# Antibody variants against an ArsR family transcriptional regulator

The target is an ArsR family transcriptional regulator from Pseudomonadota.

Target sequence: MLDLVRRLARHLRDNPFAGDTKEGITQWWLGLTPASVDLVEQLLASLQAAGLIESVRGLDGLVHYRRTSPDASTNAQFDRLIANPANPQRDR

Starting antibody Fv, numbered sequentially along each chain: VH: EVQLVESGAEVKKPGSSVKVSCKASGYTFTDYDIHWVRQAPGQGLEWMGGILPIVDAAYYAQKFQGRVTITADESTSTAYMELSSLRSEDTAVYYCARSAILRIAAFDVWGQGTTVTVSS VL: QSALTQPASVSGSLGQSVTISCTGTSSDGRGFRYVSWYQQHPGKAPNLMIYETTRASGVSNRFSGSKSGNTASLTISGLQAEDEADYYCSSFSSNQPRVFGGGTKLTVL

Co-folded model of the target and the binder:
Amino acid sequence: MLDLVRRLARHLRDNPFAGDTKEGITQWWLGLTPASVDLVEQLLASLQAAGLIESVRGLDGLVHYRRTSPDASTNAQFDRLIANPANPQRDR
Amino acid sequence: EVQLVESGAEVKKPGSSVKVSCKASGYTFTDYDIHWVRQAPGQGLEWMGGILPIVDAAYYAQKFQGRVTITADESTSTAYMELSSLRSEDTAVYYCARSAILRIAAFDVWGQGTTVTVSS
Amino acid sequence: QSALTQPASVSGSLGQSVTISCTGTSSDGRGFRYVSWYQQHPGKAPNLMIYETTRASGVSNRFSGSKSGNTASLTISGLQAEDEADYYCSSFSSNQPRVFGGGTKLTVL
């Protein structure tokens, strides 16, 4: 499941203006089945609490998730998520 | 094996500050948020704020905005909560608790609590 | 100070069931989600009992959680003396990641 965090962070790093529903993110960004939507939503909620993403109600009446501010400071935060805490350089 | 160990009890005067530490062990520190929850004598639980250490992102309950600072040190697996401009109503037990990034709102491990007494 | 409403107290007899409610202020989107329940005995830290409808590790199957609309419920069946404690609900919100209910004192008669 740490790979899920890294994969979502990489997608948003590479596509800073992307947005989609939790179902769309699960299927199209992450290549996962609908059974994973609740897990993906919990990850999205964690990133939202940390201020990295926001949710908005789209014209389709559905909730969409996107980066809050795609700038250098938030890019660095996504880069840390991608680097993974188990990085060998951290162990020295 | 998984533990959160908090610093010892504090007695403080009104107007001063207190900084409570929460040392994590037995798990990967950056996989979890650390939250701070306090409980005044005879009262309920009150969420103060939390931090996601891997991205150094702290967030606060509106009531505590401007008085509380939450930080974390990855190298020592320790989180800190500092509460300033102390008043007698800040007398409480202060808990740290963890929540997994992928299981938000599940405080599955708690520190033992730190009693902070504010008296003149 | 509480954004979630719980009854101040509930009681039940040994061997019976009780239900503790937790009502959020809105069900219209991103509030009152990922409800969790905590048990707290006097002088102890809270202990996670239920996350959504899933029991925490080591928690008796006498404890169950449910949610309908803007109200979550903790049900304790087969009441035992050690169930006498304070019980708190907590939820996630997009504006404020965590809130707690005011707590419910359970008395076992």

All structures and binding outcomes here come from computation, not measurement.

## Heavy-chain p.Arg103Ser

With the starting antibody as the baseline, heavy-chain p.Arg103Ser is predicted to weaken binding sharply. The CDR-H3 arginine only grazes target Gln42, yet the mutant cannot be placed reliably on the target. So slight a contact does not explain the loss.

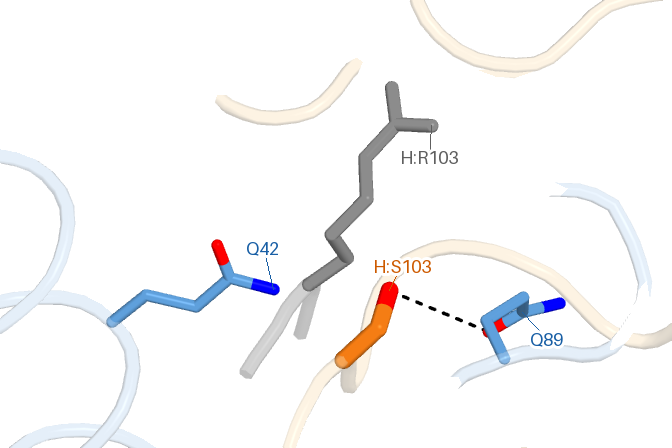
Heavy-chain p.Arg103Ser with target Gln42 and Gln89, showing the old side chain in gray, the new one in orange and target residues in blue. Here and below, any dashes link polar atoms that lie close in one sampled model; the description keeps to bonds found in a majority of the models.

## Light-chain p.Phe92Leu

Light-chain p.Phe92Leu leaves predicted binding about the same. The CDR-L3 phenylalanine rests against Ala45 on a target helix, whereas the smaller leucine hardly reaches it. Close aromatic packing seems dispensable here, but with no gain, the baseline keeps phenylalanine.

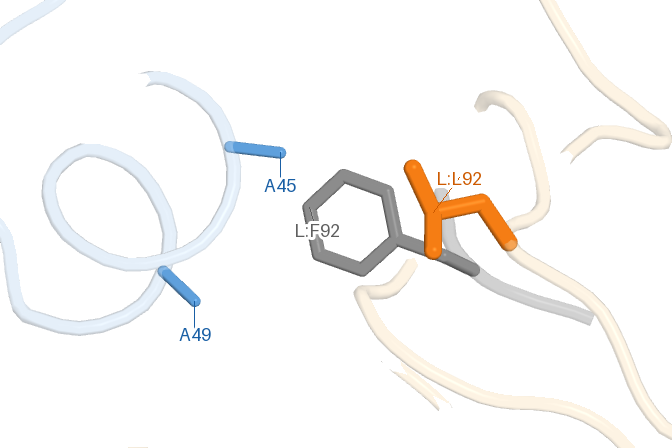
Light-chain p.Phe92Leu with target Ala45 and Ala49.

## Heavy-chain p.Ile101Ser

The calculation strongly disfavors heavy-chain p.Ile101Ser. This CDR-H3 isoleucine hydrogen-bonds to target Ser46 through its backbone, which serine could in principle also do, but the mutant has no dependable pose. The branched hydrocarbon side chain may help hold the loop in position for that bond.

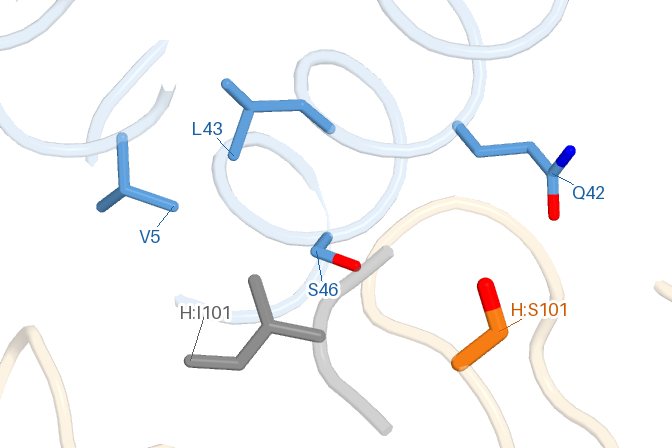
Heavy-chain p.Ile101Ser, superimposed on the baseline pose, with target Val5, Gln42, Leu43 and Ser46.

## Heavy-chain p.Ile101His

Heavy-chain p.Ile101His is also predicted to weaken binding greatly. The complex becomes too uncertain to tell whether the backbone bond to target Ser46 survives. Since a small hydroxyl and a larger polar ring both fare poorly, isoleucine's shape or hydrophobicity probably matters, and it stays.

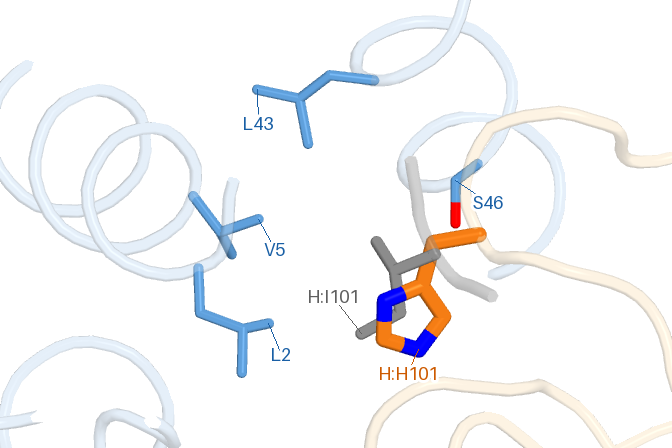
Heavy-chain p.Ile101His with target Leu2, Val5, Leu43 and Ser46.

## Heavy-chain p.Thr30Arg and p.Ile54Met

Together, heavy-chain p.Thr30Arg and p.Ile54Met are heavily disfavored by the calculation. In the baseline, Thr30 in CDR-H1 has no consistent target contact, while Ile54 in CDR-H2 lies against target Leu81. The mutant gives no trustworthy placement. The added charge, the more flexible methionine or both could be responsible, and neither change is kept.

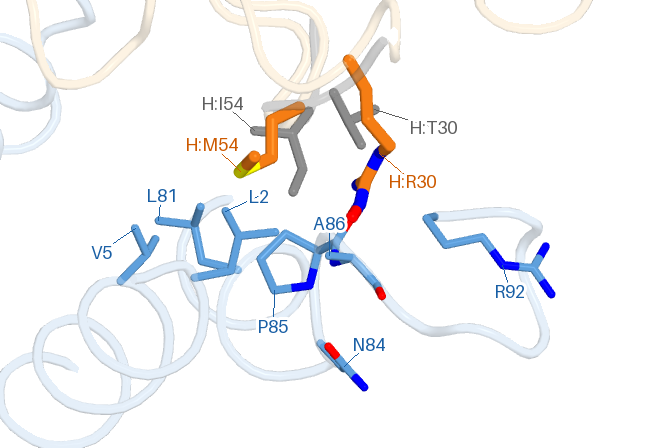
Heavy-chain p.Thr30Arg and p.Ile54Met with target residues including Leu2, Val5, Leu81 and Asn84.

## Heavy-chain p.Leu52Met and light-chain p.Phe32Ile

Pairing heavy-chain p.Leu52Met with light-chain p.Phe32Ile is predicted to strengthen binding greatly, and both enter the baseline. In CDR-H2, leucine touches target Ala50, while methionine covers both Ala50 and Ser46, one helical turn apart. Heavy-chain Leu102 also trades contact with target Leu39 for target Val5.

Light-chain position 32, in CDR-L1, has no steady partner on the target before or after. Methionine's longer, unbranched reach is a plausible explanation, but the light-chain change could act indirectly, so neither can be credited alone.

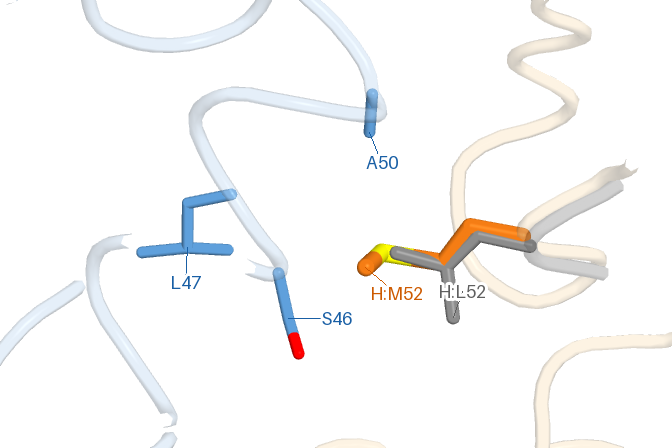
Heavy-chain p.Leu52Met with target Ser46, Leu47 and Ala50.

## Heavy-chain p.Ile104Ser

Against this new baseline, heavy-chain p.Ile104Ser is predicted to weaken binding. The CDR-H3 backbone still hydrogen-bonds to target Gln42, but serine loses isoleucine's packing against target Gln42 and Ala45. Elsewhere, light-chain Pro97 leaves target Ala49, and light-chain Arg33 comes near the like charge of target Lys22. The isoleucine is retained; its nonpolar bulk may help seat both chains along the helix.

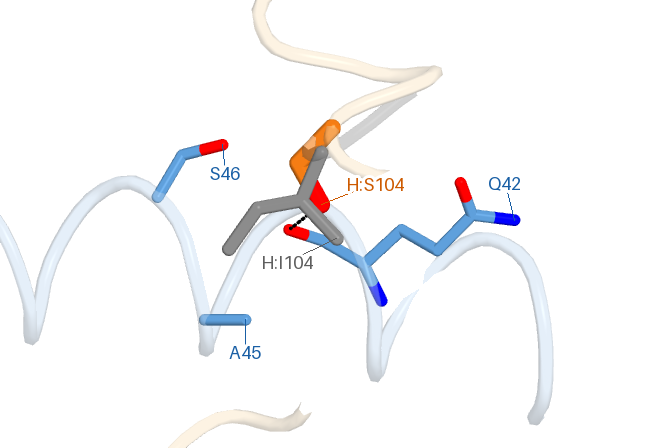
Heavy-chain p.Ile104Ser with target Gln42, Ala45 and Ser46.

## Heavy-chain p.Val55Tyr

Heavy-chain p.Val55Tyr is strongly disfavored by the calculation. The CDR-H2 valine nestles among target Leu52, Gln77 and Leu81, with a backbone hydrogen bond to that glutamine. No reliable pose emerges with tyrosine, whose ring is probably too large for a recess that suits valine.

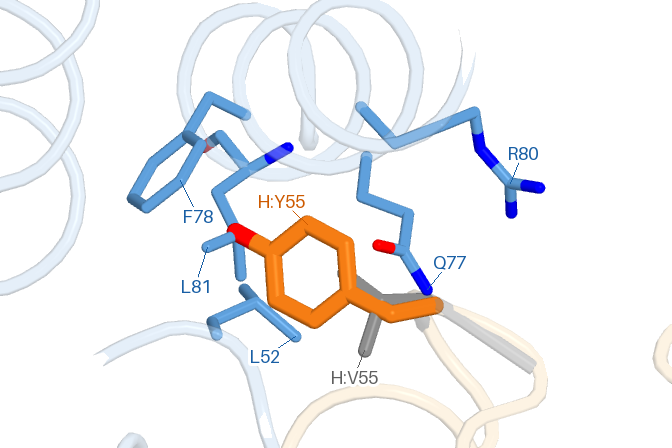
Heavy-chain p.Val55Tyr, overlaid on the baseline pose, with target Leu52, Gln77, Phe78, Arg80 and Leu81.

## Heavy-chain p.Val55Tyr and p.Arg103Ser

Combining heavy-chain p.Val55Tyr and p.Arg103Ser is predicted to weaken binding severely. This replaces both the valine tucked against target Leu52, Gln77 and Leu81 and the arginine brushing target Gln42, leaving the pose uncertain. Each change has already fared badly alone, and there is no sign of compensation. The baseline stands.

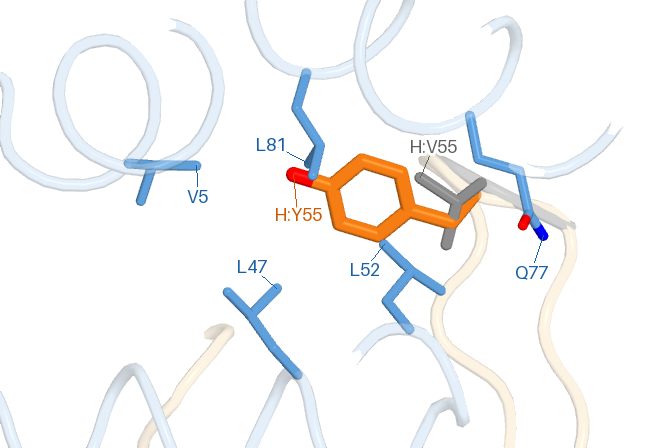
Heavy-chain p.Val55Tyr in the double mutant, overlaid on the baseline pose, with target Val5, Leu47, Leu52, Gln77 and Leu81.

## Heavy-chain p.Ile54Tyr

The calculation disfavors heavy-chain p.Ile54Tyr by a wide margin. In the current baseline, this isoleucine lies against target Arg80, Leu81 and Asn84, and its backbone hydrogen-bonds to that arginine. The tyrosine mutant cannot be positioned with confidence. A compact, branched side chain may fit best here, which would also agree with the methionine-containing double mutant.

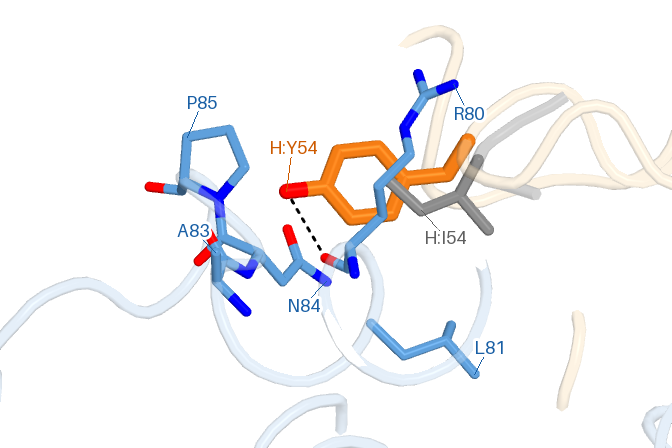
Heavy-chain p.Ile54Tyr with target Arg80, Leu81, Ala83, Asn84 and Pro85.

## Light-chain p.Arg98Val

Light-chain p.Arg98Val is favored by the calculation and joins the baseline. Neither residue at this CDR-L3 position makes a persistent target contact, although heavy-chain Leu102 regains its packing against target Leu39. Removing a long, charged side chain might let neighboring loops settle differently, but no direct contact accounts for the gain.

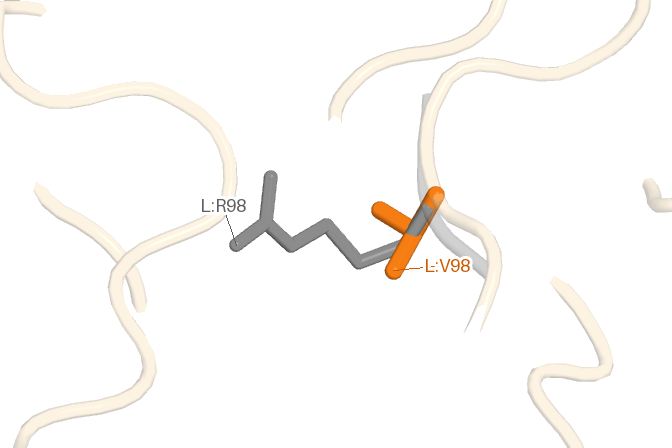
Light-chain p.Arg98Val, with no target residue near enough to be drawn.

## Heavy-chain p.Asp33His

Heavy-chain p.Asp33His is predicted to strengthen binding and is carried forward. The CDR-H1 aspartate has no stable contact with the target, whereas histidine both hydrogen-bonds to target Ser46 and packs against it. An imidazole plausibly suits this serine by offering a polar nitrogen and a flat surface together. The gain comes even though heavy-chain Met52 gives up target Ser46 and heavy-chain Tyr59 loses target Ala50.

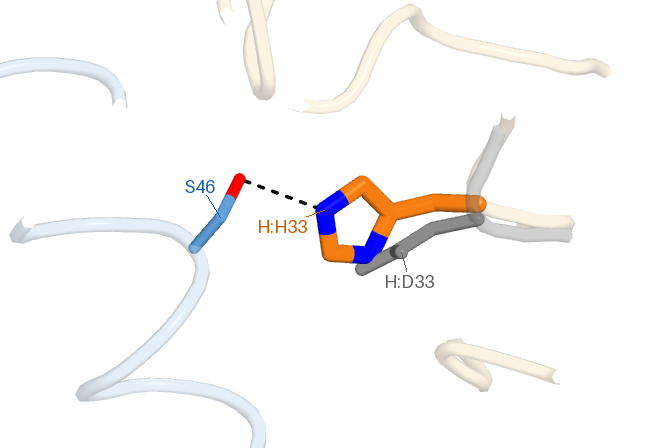
Heavy-chain p.Asp33His with target Ser46.

## Light-chain p.Tyr34Val

Predicted binding is essentially unchanged by light-chain p.Tyr34Val. The CDR-L1 tyrosine hydrogen-bonds to target Glu41 and lies against both Glu41 and Gln42; valine keeps only the Gln42 contact. Meanwhile, heavy-chain Ile101 picks up target Val5 and light-chain Phe92 picks up target Glu41, although light-chain Glu52 approaches the similarly charged target Asp38. These gains and losses may cancel, and the baseline retains tyrosine.

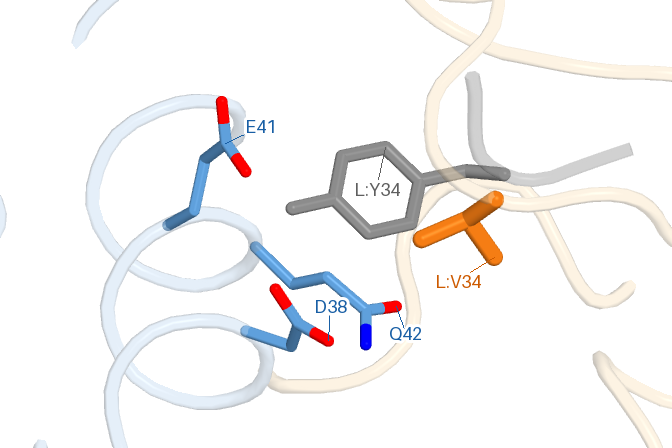
Light-chain p.Tyr34Val with target Asp38, Glu41 and Gln42.

## Light-chain p.Tyr51Asn

The calculation neither favors nor disfavors light-chain p.Tyr51Asn. This framework tyrosine hydrogen-bonds to target Gln42, and the shorter asparagine makes no lasting contact. The bond appears to contribute little, perhaps because water can replace it. The change is not adopted.

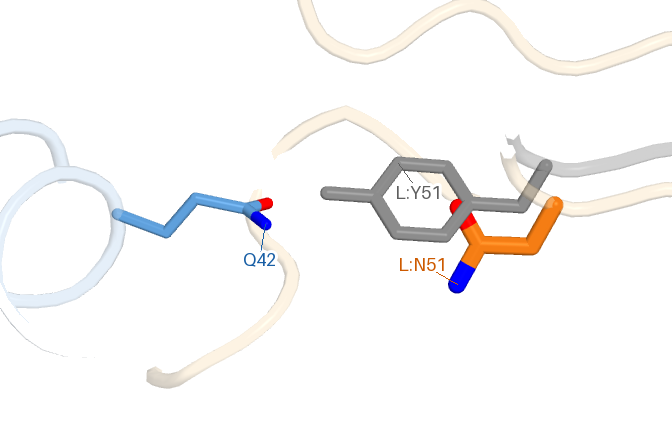
Light-chain p.Tyr51Asn with target Gln42.

## Heavy-chain p.Asp31Asn

Heavy-chain p.Asp31Asn makes little difference to predicted binding. The CDR-H1 aspartate sits against Arg90 in a target loop and forms a salt bridge with it. Neutral asparagine instead hydrogen-bonds to target Asn84, as heavy-chain Thr30 now does too. The new bonds may offset the lost charge pair, and aspartate remains in the baseline.

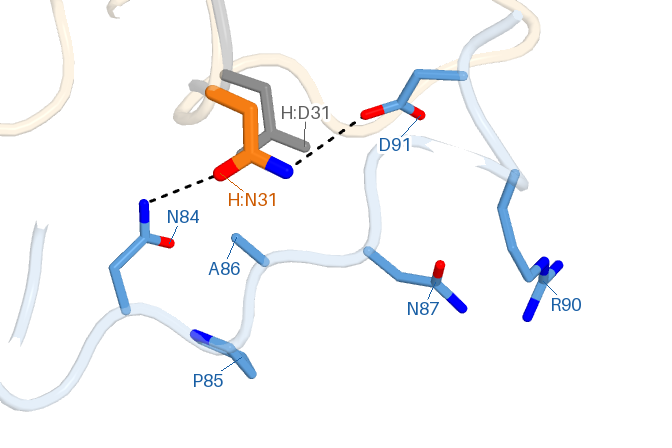
Heavy-chain p.Asp31Asn with target residues including Asn84, Pro85 and Arg90.

## Heavy-chain p.Asp31Gln

With heavy-chain p.Asp31Gln, predicted binding again holds level. Glutamine gives up the salt bridge to target Arg90, hydrogen-bonds to the backbone of target Pro85 and lies along target Ala86, Asn87 and Pro88. Heavy-chain Thr30 again bonds to target Asn84. This target loop seems to accept several polar arrangements about equally, so the baseline is unchanged.

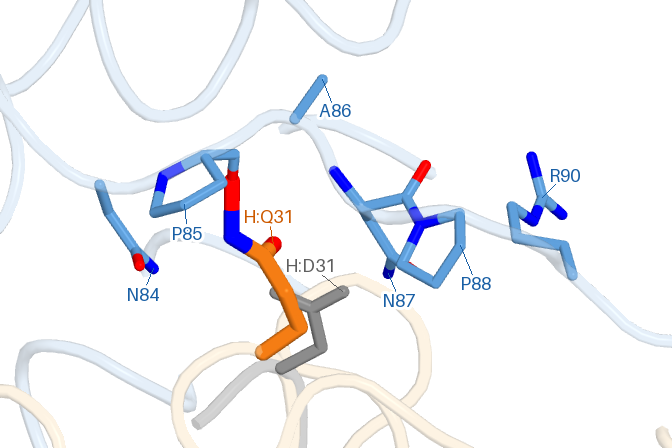
Heavy-chain p.Asp31Gln with target Asn84, Pro85, Ala86, Asn87, Pro88 and Arg90.

## Heavy-chain p.Arg103Asn

Heavy-chain p.Arg103Asn is roughly neutral in the calculation and is not kept. Like arginine, asparagine only skims target Gln42, while neighboring heavy-chain Ile104 regains a backbone hydrogen bond to that residue. Positive charge therefore seems unnecessary here, at least in this baseline. Serine's large penalty arose in the starting antibody, so the contrast could reflect either the side chain or the intervening changes.

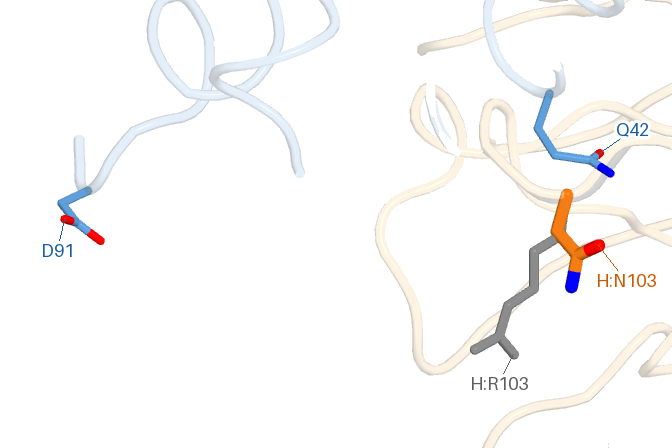
Heavy-chain p.Arg103Asn with target Gln42 and Asp91.

## The final baseline and what the target prefers

The best-ranked design carries heavy-chain p.Asp33His and p.Leu52Met with light-chain p.Phe32Ile and p.Arg98Val. It is predicted to bind much more strongly than the starting antibody, and its interface is modelled with confidence.

Final sequence: VH: EVQLVESGAEVKKPGSSVKVSCKASGYTFTDYHIHWVRQAPGQGLEWMGGIMPIVDAAYYAQKFQGRVTITADESTSTAYMELSSLRSEDTAVYYCARSAILRIAAFDVWGQGTTVTVSS VL: QSALTQPASVSGSLGQSVTISCTGTSSDGRGIRYVSWYQQHPGKAPNLMIYETTRASGVSNRFSGSKSGNTASLTISGLQAEDEADYYCSSFSSNQPVVFGGGTKLTVL

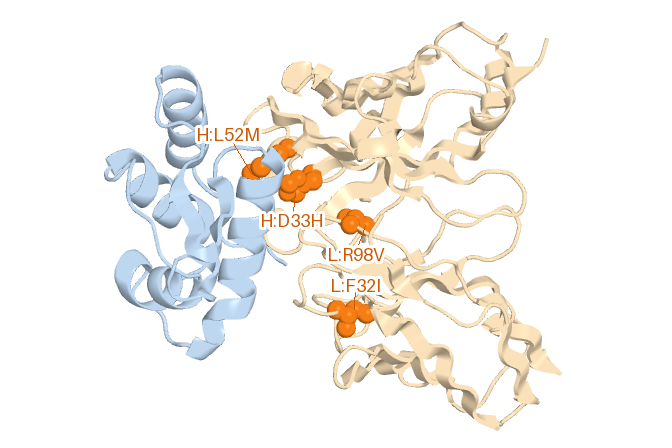
The whole final complex, with the target in pale blue, the antibody in pale orange and side chains that differ from the start as orange spheres.

The predictions favor mainly nonpolar packing along the target helix from Leu39 to Ala50. Heavy-chain Leu102 covers target Leu39 and Leu43, heavy-chain Ile104 meets target Ala45, and heavy-chain Met52, favored jointly with light-chain Ile32, meets target Ala50. Target Ser46 is the polar focus, served by the side chain of heavy-chain His33 and the backbone of heavy-chain Ile101. At a second patch around target Gln77, Arg80 and Leu81, the preference is for compact, branched residues, as in heavy-chain Ile54 and Val55. Away from direct contact, valine is favored over arginine at light-chain position 98.

The calculation tolerates the individual changes tried at heavy-chain position 31 and light-chain positions 34, 51 and 92, even when a hydrogen bond or salt bridge disappears. It argues against tyrosine at heavy-chain 54 or 55, polar replacements for the isoleucines at heavy-chain 101 and 104, and serine at heavy-chain 103, where arginine or asparagine is acceptable.